The binder covers a largely hydrophobic surface where a strand and its flanking helices meet, with charged side chains around the rim. This surface belongs to a polymerase nucleotidyl transferase domain-containing protein from Flavobacterium, and the binder is a nanobody, numbered sequentially. Nothing here is measured: the structures are computed, and each edit's effect is inferred from how a prediction rates the interface.

Target: MEVNIINEIKTIAERYCDHSFFVFGSYITNGKTYGDIDILIIYKTIDHIEQIRRDFQKINSYEIFHLMFLSYEEEEEIKFIKKVEAVDISGNWQL

Starting design and initial running best: EVQLVESGGGVVQPGGSLRLSCVASRILDDYTLMAWYRQTPGNQRDWLATIYNAPLTFYADSVKGRFTVSRDNAKNTVYLQMNSLRPEDTALYYCRDYDEPYWGQGTLVTVSS

Backbone model:
Amino acid sequence: MEVNIINEIKTIAERYCDHSFFVFGSYITNGKTYGDIDILIIYKTIDHIEQIRRDFQKINSYEIFHLMFLSYEEEEEIKFIKKVEAVDISGNWQL
Amino acid sequence: EVQLVESGGGVVQPGGSLRLSCVASRILDDYTLMAWYRQTPGNQRDWLATIYNAPLTFYADSVKGRFTVSRDNAKNTVYLQMNSLRPEDTALYYCRDYDEPYWGQGTLVTVSS
């Protein structure tokens, strides 16, 4: 796991205090062997999606990010965090 | 930019069946998280079913055993097969793409004699 990438994701997450950022998928399960980096973003209000996409595009890396957006209500219904064992990287998640 | 078009709604008698379709304007794959919701006037949208990477499908208790979500990636289409329909299934039905979390117009299902 490259520390620089995680720190860059955390830096983005700090700009959006009403959003919670998680990493999941092969990046988490396969260690050093993975495809796209899957990011789950939990929001209260559907705002800033395009700004968040732009922020990830600015990361100086060859990594490809796949962003997925769920509201708090959708996550409560689906419980996707548990189903894919997503890792909280923002520290903002409250049940 | 990305559009979802729901179709297949209509009027059906109790006990009947319908298959709803959701066609996306973007390429879908097995790792795209898609869902179906429904809404009656004056109420919040209710989650019904979610599909992610086969075989991961999830259903609300109210529709489990009657509704089946499926996907045909070659057609960029997600389906909701609805069997044993009841009057309380009357609603406007929406599909949901969590990569582009905006709502479309939906397709109307009316279950009545």

## Variant 1

Binder L33 (CDR1) touches target M68 and F80, Y52 (CDR2) touches target F80 and V84, and P101 (CDR3) touches target I46, I49 and F69. Does L33E/Y52E/P101E improve predicted recognition of the target?

Result: No, predicted recognition worsens sharply, and no reliable pose emerges. Burying carboxylates against hydrophobic side chains is probably costly, though no single edit can be blamed.

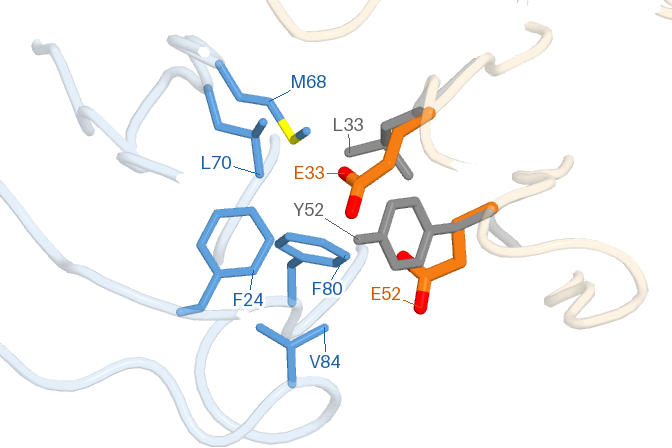
Y52E and L33E overlaid on the earlier pose near target M68, F80 and V84, with old side chains gray, new ones orange and target residues blue. Dashes in these pictures mark polar contacts in a single prediction; the description keeps to bonds found in a majority of the models.

## Variant 2

Binder F58 (CDR2) rests against target K83. Y98 (CDR3) makes a backbone-to-backbone hydrogen bond with target F69 and lies against F69, L70, E74 and I78. Is predicted binding impaired by F58A/Y98L?

Result: Yes, it is predicted to be badly impaired. The model cannot place the binder with confidence, and losing either ring could be responsible.

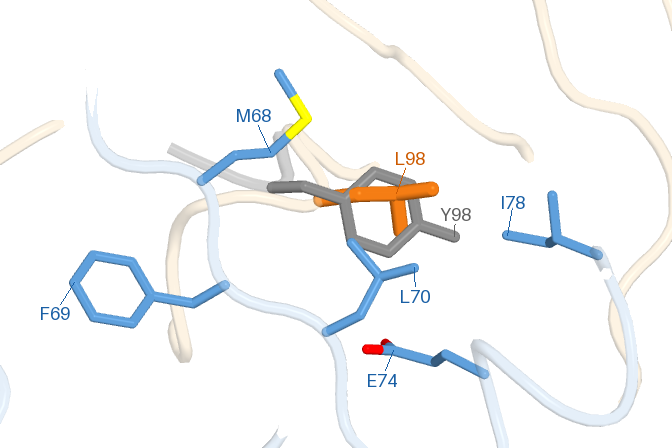
Y98L overlaid on the earlier pose, near target F69, L70, E74 and I78.

## Variant 3

Binder F58 meets target K83, and P101 sits among target I46, I49 and F69. With budget only for variants predicted to improve binding, does F58S/P101G qualify?

Result: It doesn't; predicted binding falls steeply and the pose is uncertain. Both edits remove nonpolar surface, and glycine may also loosen CDR3.

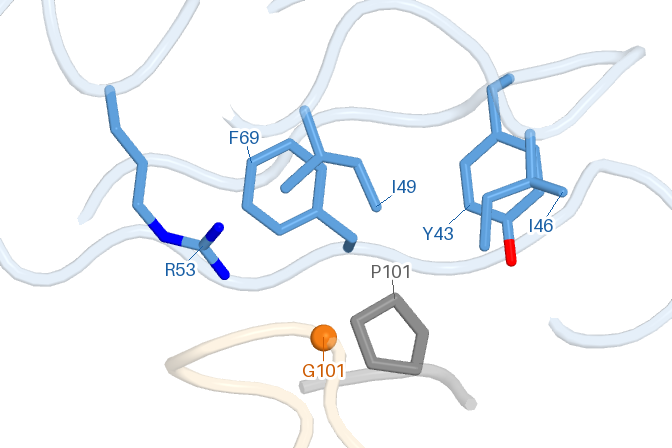
P101G beside target I46, I49 and F69.

## Variant 4

Binder Y98 pairs with the backbone of target F69 and covers L70, E74 and I78. Does Y98P leave predicted binding better or worse than the running best?

Result: Neither; predicted binding looks about equal. Proline has no amide hydrogen and loses the F69 pairing, but it touches target L70 and E74, and its backbone hydrogen-bonds to target Y43. Binder D99 trades its hydrogen bonds and H66 contact for a salt bridge with target R53, while binder Y31 and L33 reach target H66 and L70, respectively. This rearrangement may offset the losses.

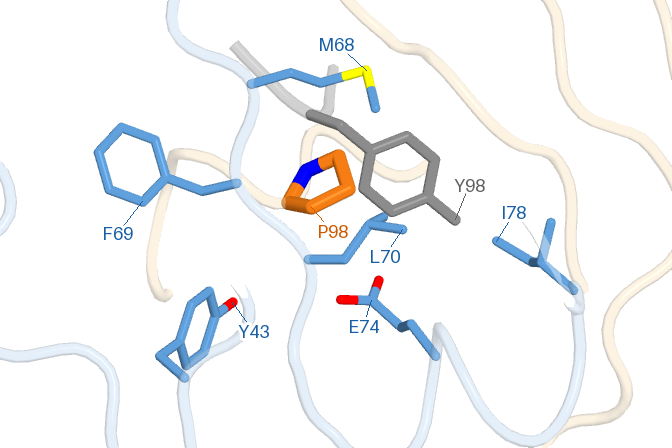
Y98P beside target Y43, F69, L70 and E74.

## Variant 5

Binder E100 (CDR3) forms a salt bridge with target R53 but lies near the like charge of target E50. Is E100D predicted to favour or disfavour binding?

Result: It does neither in the model. The shorter aspartate only grazes R53 and no longer sits close to E50, so a lost attraction may cancel a lost repulsion.

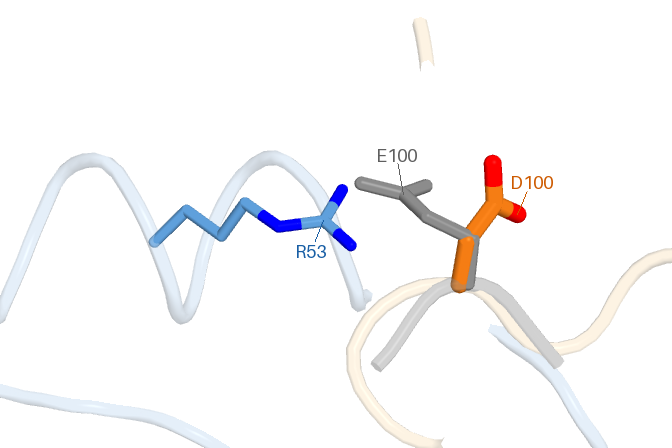
E100D beside target R53.

## Variant 6

The ring of binder Y98 lies against target F69, L70, E74 and I78. Is Y98L alone predicted to be harmful or helpful?

Result: Very harmful, apparently, with no dependable pose predicted. This edit suffices to produce a drop like that of variant 2. Since proline is tolerated, the problem may be leucine's branched shape more than the missing ring.

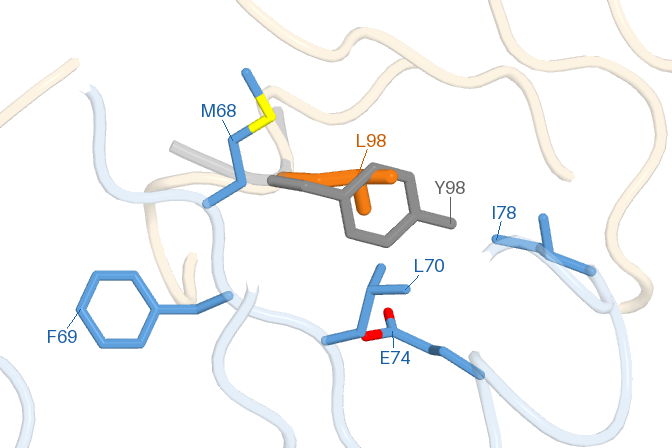
Y98L beside target F69, L70, E74 and I78.

## Variant 7

Binder Y98 meets both hydrophobic L70 and acidic E74 on the target. Does Y98M improve predicted recognition?

Result: No, predicted recognition worsens, though less than with leucine, and the pose is unresolved. A flexible, unbranched chain may be easier to accommodate, but hydrophobicity alone seems insufficient.

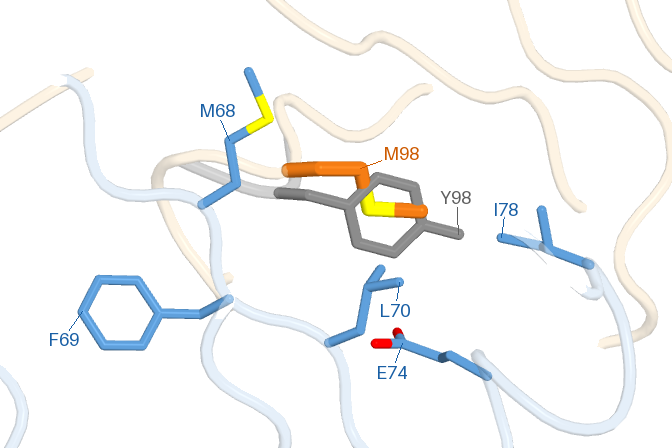
Y98M beside target F69, L70, E74 and I78.

## Variant 8

Binder Y98 lies along target F69 and L70, and Y102 (CDR3) leans on target I46. Is predicted binding impaired by Y98I/Y102N?

Result: Yes, severely, and the model settles on no pose. Isoleucine may fit poorly, and asparagine offers I46 little nonpolar surface, but this variant cannot separate those effects.

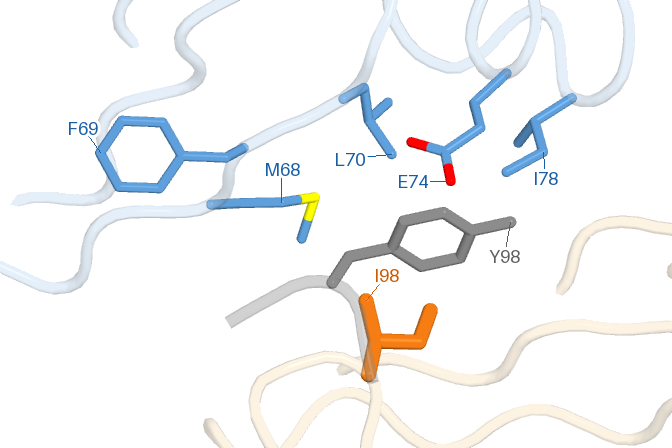
Y98I beside target F69, L70, E74 and I78.

## Variant 9

Binder F58 touches target K83, Y98 touches target F69, L70, E74 and I78, and Y102 touches target I46. Does F58W/Y98R/Y102F earn a place on a shortlist of predicted improvements?

Result: It doesn't; predicted binding goes far down, with no trustworthy pose. The other edits preserve aromatic character, so arginine is a plausible suspect despite the nearby acid, but it is not isolated.

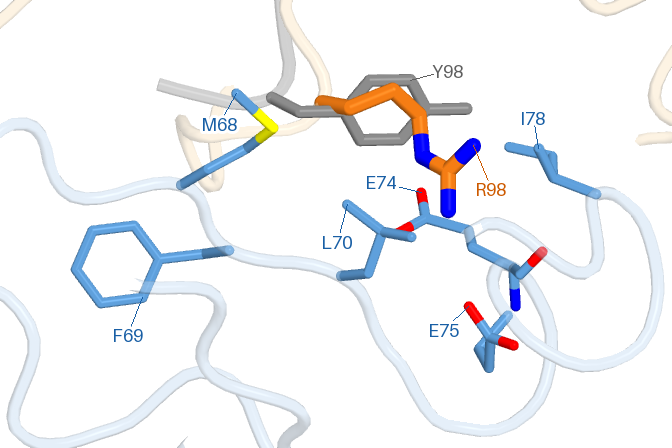
Y98R overlaid on the earlier pose, near target L70, E74, E75 and I78.

## Variant 10

Binder Y31 (CDR1) brushes target H66 and M68. R96 (CDR3) hydrogen-bonds to target Y43 and forms a salt bridge with E74, which binder Y98 also touches. Is Y31H/R96K/Y98W predicted to bind better or worse than the running best?

Result: Much worse in the prediction, and the placement is uncertain. These edits look conservative, but lysine lacks arginine's hydrogen-bonding geometry and tryptophan may crowd the site.

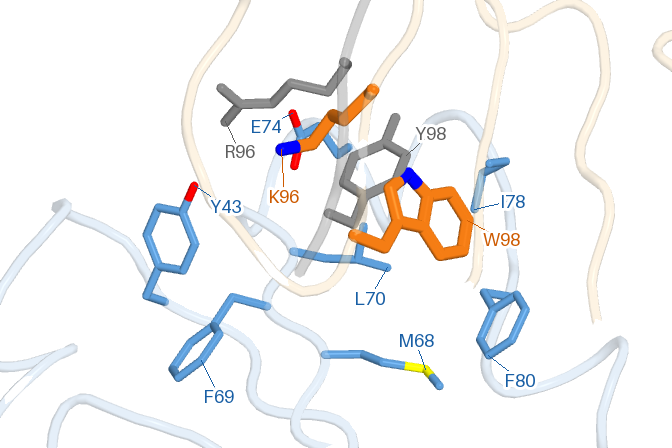
Y98W and R96K beside target Y43, F69, E74 and I78.

## Variant 11

Binder R96 engages target Y43 and E74, while Y98 pairs with target F69. Does the model suggest that R96Q/Y98R favours or disfavours binding?

Result: It disfavours predicted binding and yields no firm pose. Moving the positive charge along the loop apparently fails to replace the original arrangement. No contacts are available to explain why the drop is milder than in variant 9.

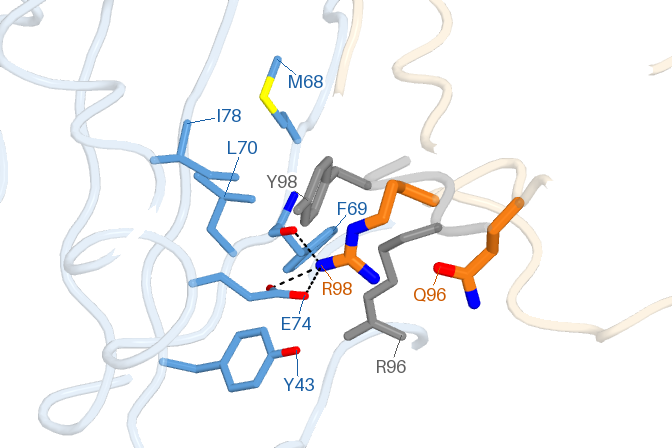
Y98R and R96Q beside target Y43, F69 and E74.

## Variant 12

Binder Y52 contacts target F80 and V84, F58 contacts target K83, and Y98 contacts target F69, L70, E74 and I78. Is Y52H/F58I/Y98L expected to harm or help?

Result: It is predicted to do great harm, leaving the pose in doubt. Y98L alone does likewise, so this says little about the CDR2 edits.

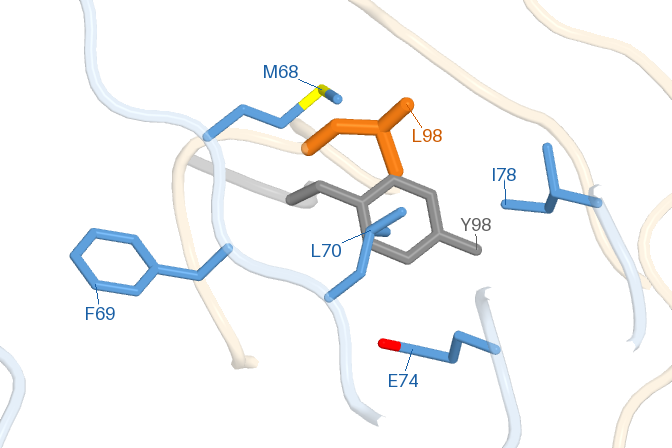
Y98L among target M68, F69, L70 and I78.

## Variant 13

Binder Y98 bonds to the backbone of target F69, with its ring against L70 and I78. Does Y98I alone improve predicted recognition?

Result: No, predicted recognition is far worse, without a credible pose. Variant 8 therefore needs no contribution from Y102N to explain it. As with leucine, a branched aliphatic chain seems a poor fit.

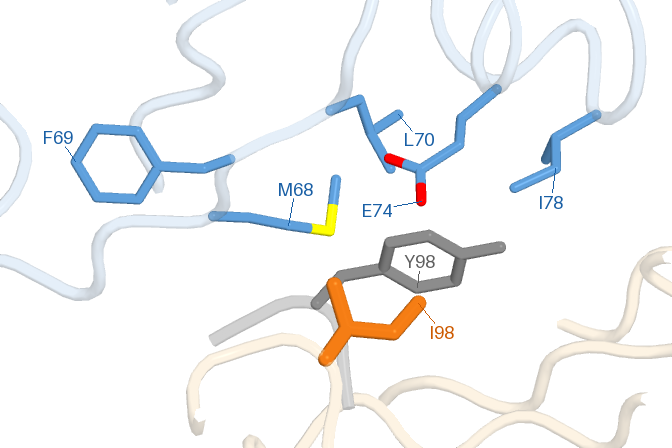
Y98I among target M68, F69, L70 and I78.

## Variant 14

Binder D99 (CDR3) touches and hydrogen-bonds to target H66, and its backbone bonds to target R53. Is predicted binding impaired by D99M?

Result: Not at all; predicted binding is enhanced, and this becomes the running best. Methionine gives up the H66 hydrogen bond but keeps the packing and the R53 backbone bond. Binder Y31 settles against H66, although binder D46 approaches the like charge of target E77. A nonpolar chain probably costs less to bury here than a carboxylate.

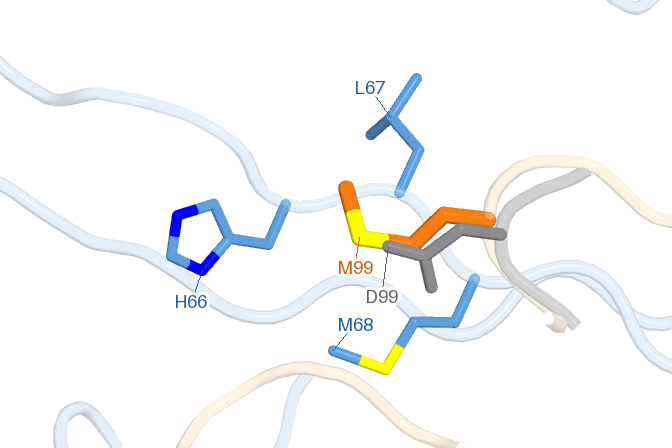
D99M beside target H66, L67 and M68.

## Variant 15

With D99M in place, binder F58 touches target F80 and K83, and Y98 pairs with target F69 and touches L70. If only predicted gains are funded, does F58Y/Y98G qualify?

Result: It doesn't; predicted binding is flat. Y58 keeps K83, and G98 keeps just the backbone pairing. Binder R96 gains a bond to the target F69 backbone and P101 reaches target Y43, while binder Y31 and L33 lose target H66 and M68, respectively. In this setting, the ring at 98 seems dispensable.

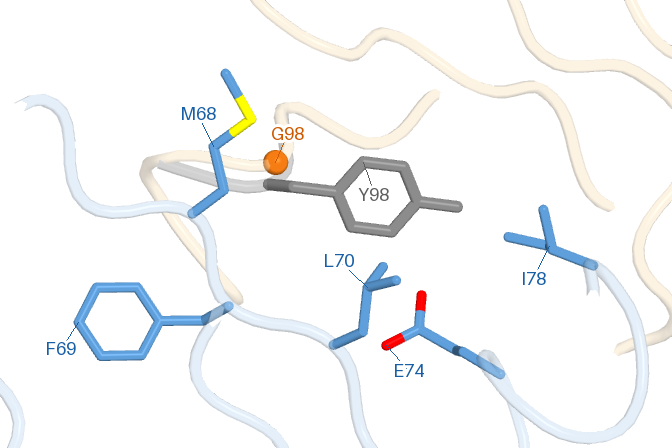
Y98G beside target F69, L70, E74 and I78.

## Variant 16

Binder L56 (CDR2) has no lasting target contact, and P101 nestles against target I46, I49 and F69. Does L56I/P101L leave predicted binding better or worse than the running best?

Result: Far better in the prediction, so both edits join D99M in the running best. L101 meets target Y43, I49 and F69, while I56 still makes no consistent contact. Binder Y52, F58 and Y98 gain target M68, V84 and I78, respectively, and binder E100 loses its salt bridge. Leucine plausibly fills the hydrophobic patch better, though neither edit is tested alone.

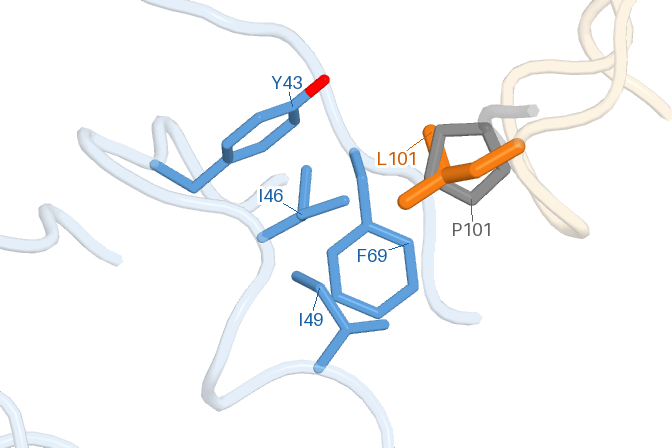
P101L beside target Y43, I46, I49 and F69.

## Variant 17

Binder L33 touches target M68 and F80, and F58 now touches target F80, K83 and V84. Is L33F/F58W predicted to favour or disfavour binding?

Result: Neither; predicted binding is about level. F33 adds target L70 and I78. W58 trades target V84, which binder Y52 picks up, for packing and a hydrogen bond to the backbone of target I78. The extra contacts bring no evident gain, perhaps because this patch is already well covered.

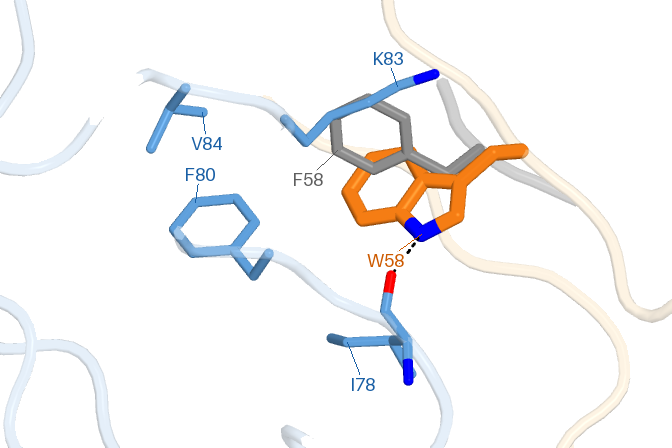
F58W beside target I78, F80, K83 and V84.

## Variant 18

Binder T50 (CDR2) only skims target I78, as E100 does target R53. Is T50Y/E100Y predicted to be harmful or helpful?

Result: Neither, apparently, in the model. Y50 lies against target I78 and F80, but binder F58 loses target F80 and V84, and Y100 hardly reaches R53. One ring may simply displace another.

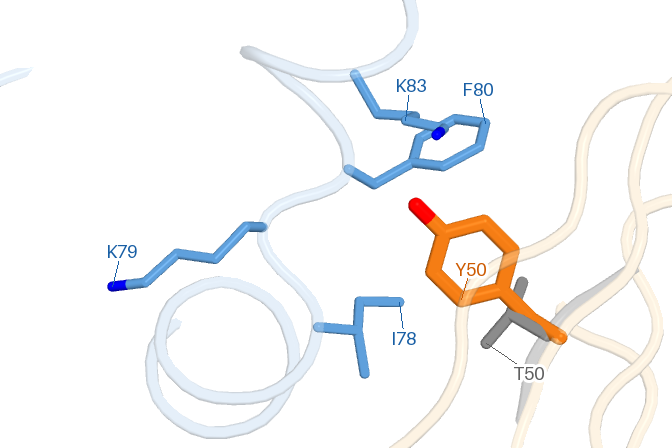
T50Y beside target I78, F80 and K83.

## Variant 19

Binder Y31 rests on target D36 and H66, and T32 (CDR1) has no stable contact. Y98 pairs with target F69 and touches L70, E74 and I78. Does Y31R/T32S/Y98N improve predicted recognition?

Result: Yes, predicted recognition improves, giving a new running best. R31 keeps the old packing and forms salt bridges with target D36 and D38, while S32 remains unengaged. N98 retains the backbone pairing and adds hydrogen bonds to the target F69 backbone and E74.

Binder Y37 also bonds to E74, as R96 loses its salt bridge. Binder L33 gains target L70, target V84 passes from binder F58 to Y52, and L101 leaves target Y43. Better charge and polar matching probably helps, but the credit cannot be divided among the edits.

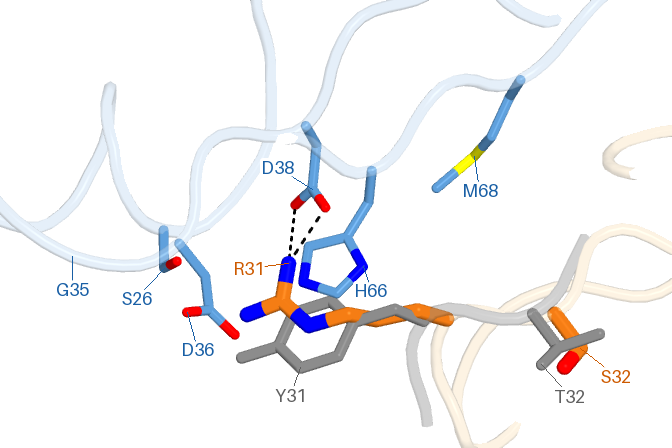
Y31R and T32S beside target D36, D38 and H66.

## What the target wants

The overall best carries Y31R/T32S/L56I/Y98N/D99M/P101L. It has a confidently modelled interface and is predicted to bind far better than the start.

Final design: EVQLVESGGGVVQPGGSLRLSCVASRILDDRSLMAWYRQTPGNQRDWLATIYNAPITFYADSVKGRFTVSRDNAKNTVYLQMNSLRPEDTALYYCRDNMELYWGQGTLVTVSS

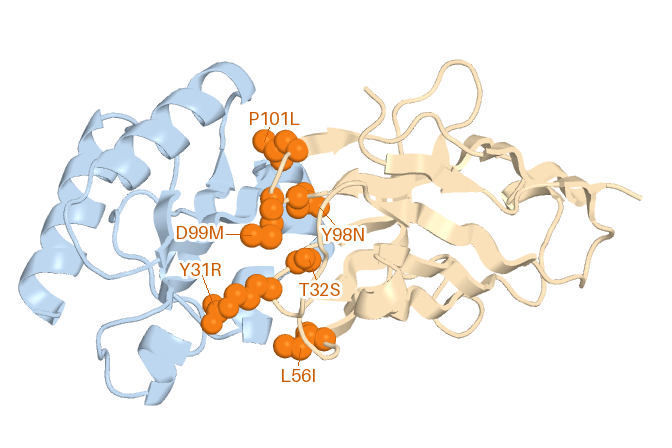
The final complex, with the target pale blue, the binder pale orange and side chains that differ from the start as orange spheres.

The predictions favour a CDR3 paired with the backbone of target F69. Binder position 98 accommodates tyrosine or a compact residue, with asparagine adding polar contacts in the best design. Methionine suits position 99, against target H66 and M68, and leucine appears to suit 101, against target I46, I49 and F69. At the polar sites, the best design offers R31 to target D36 and D38, R96 to target Y43, and Y37 to target E74.

The predictions also favour keeping hydrophobic or aromatic side chains at binder 33, 52 and 58, over target M68, I78, F80 and V84, alongside framework W47 on target I78. Further bulk around this patch brings no predicted gain, and a salt bridge from binder 100 appears optional.

They argue against leucine, isoleucine or methionine at binder 98. On the weaker evidence of combined edits, they also disfavour arginine or tryptophan there, replacing R96, shrinking both 58 and 101, and placing acids against the target's hydrophobic patches.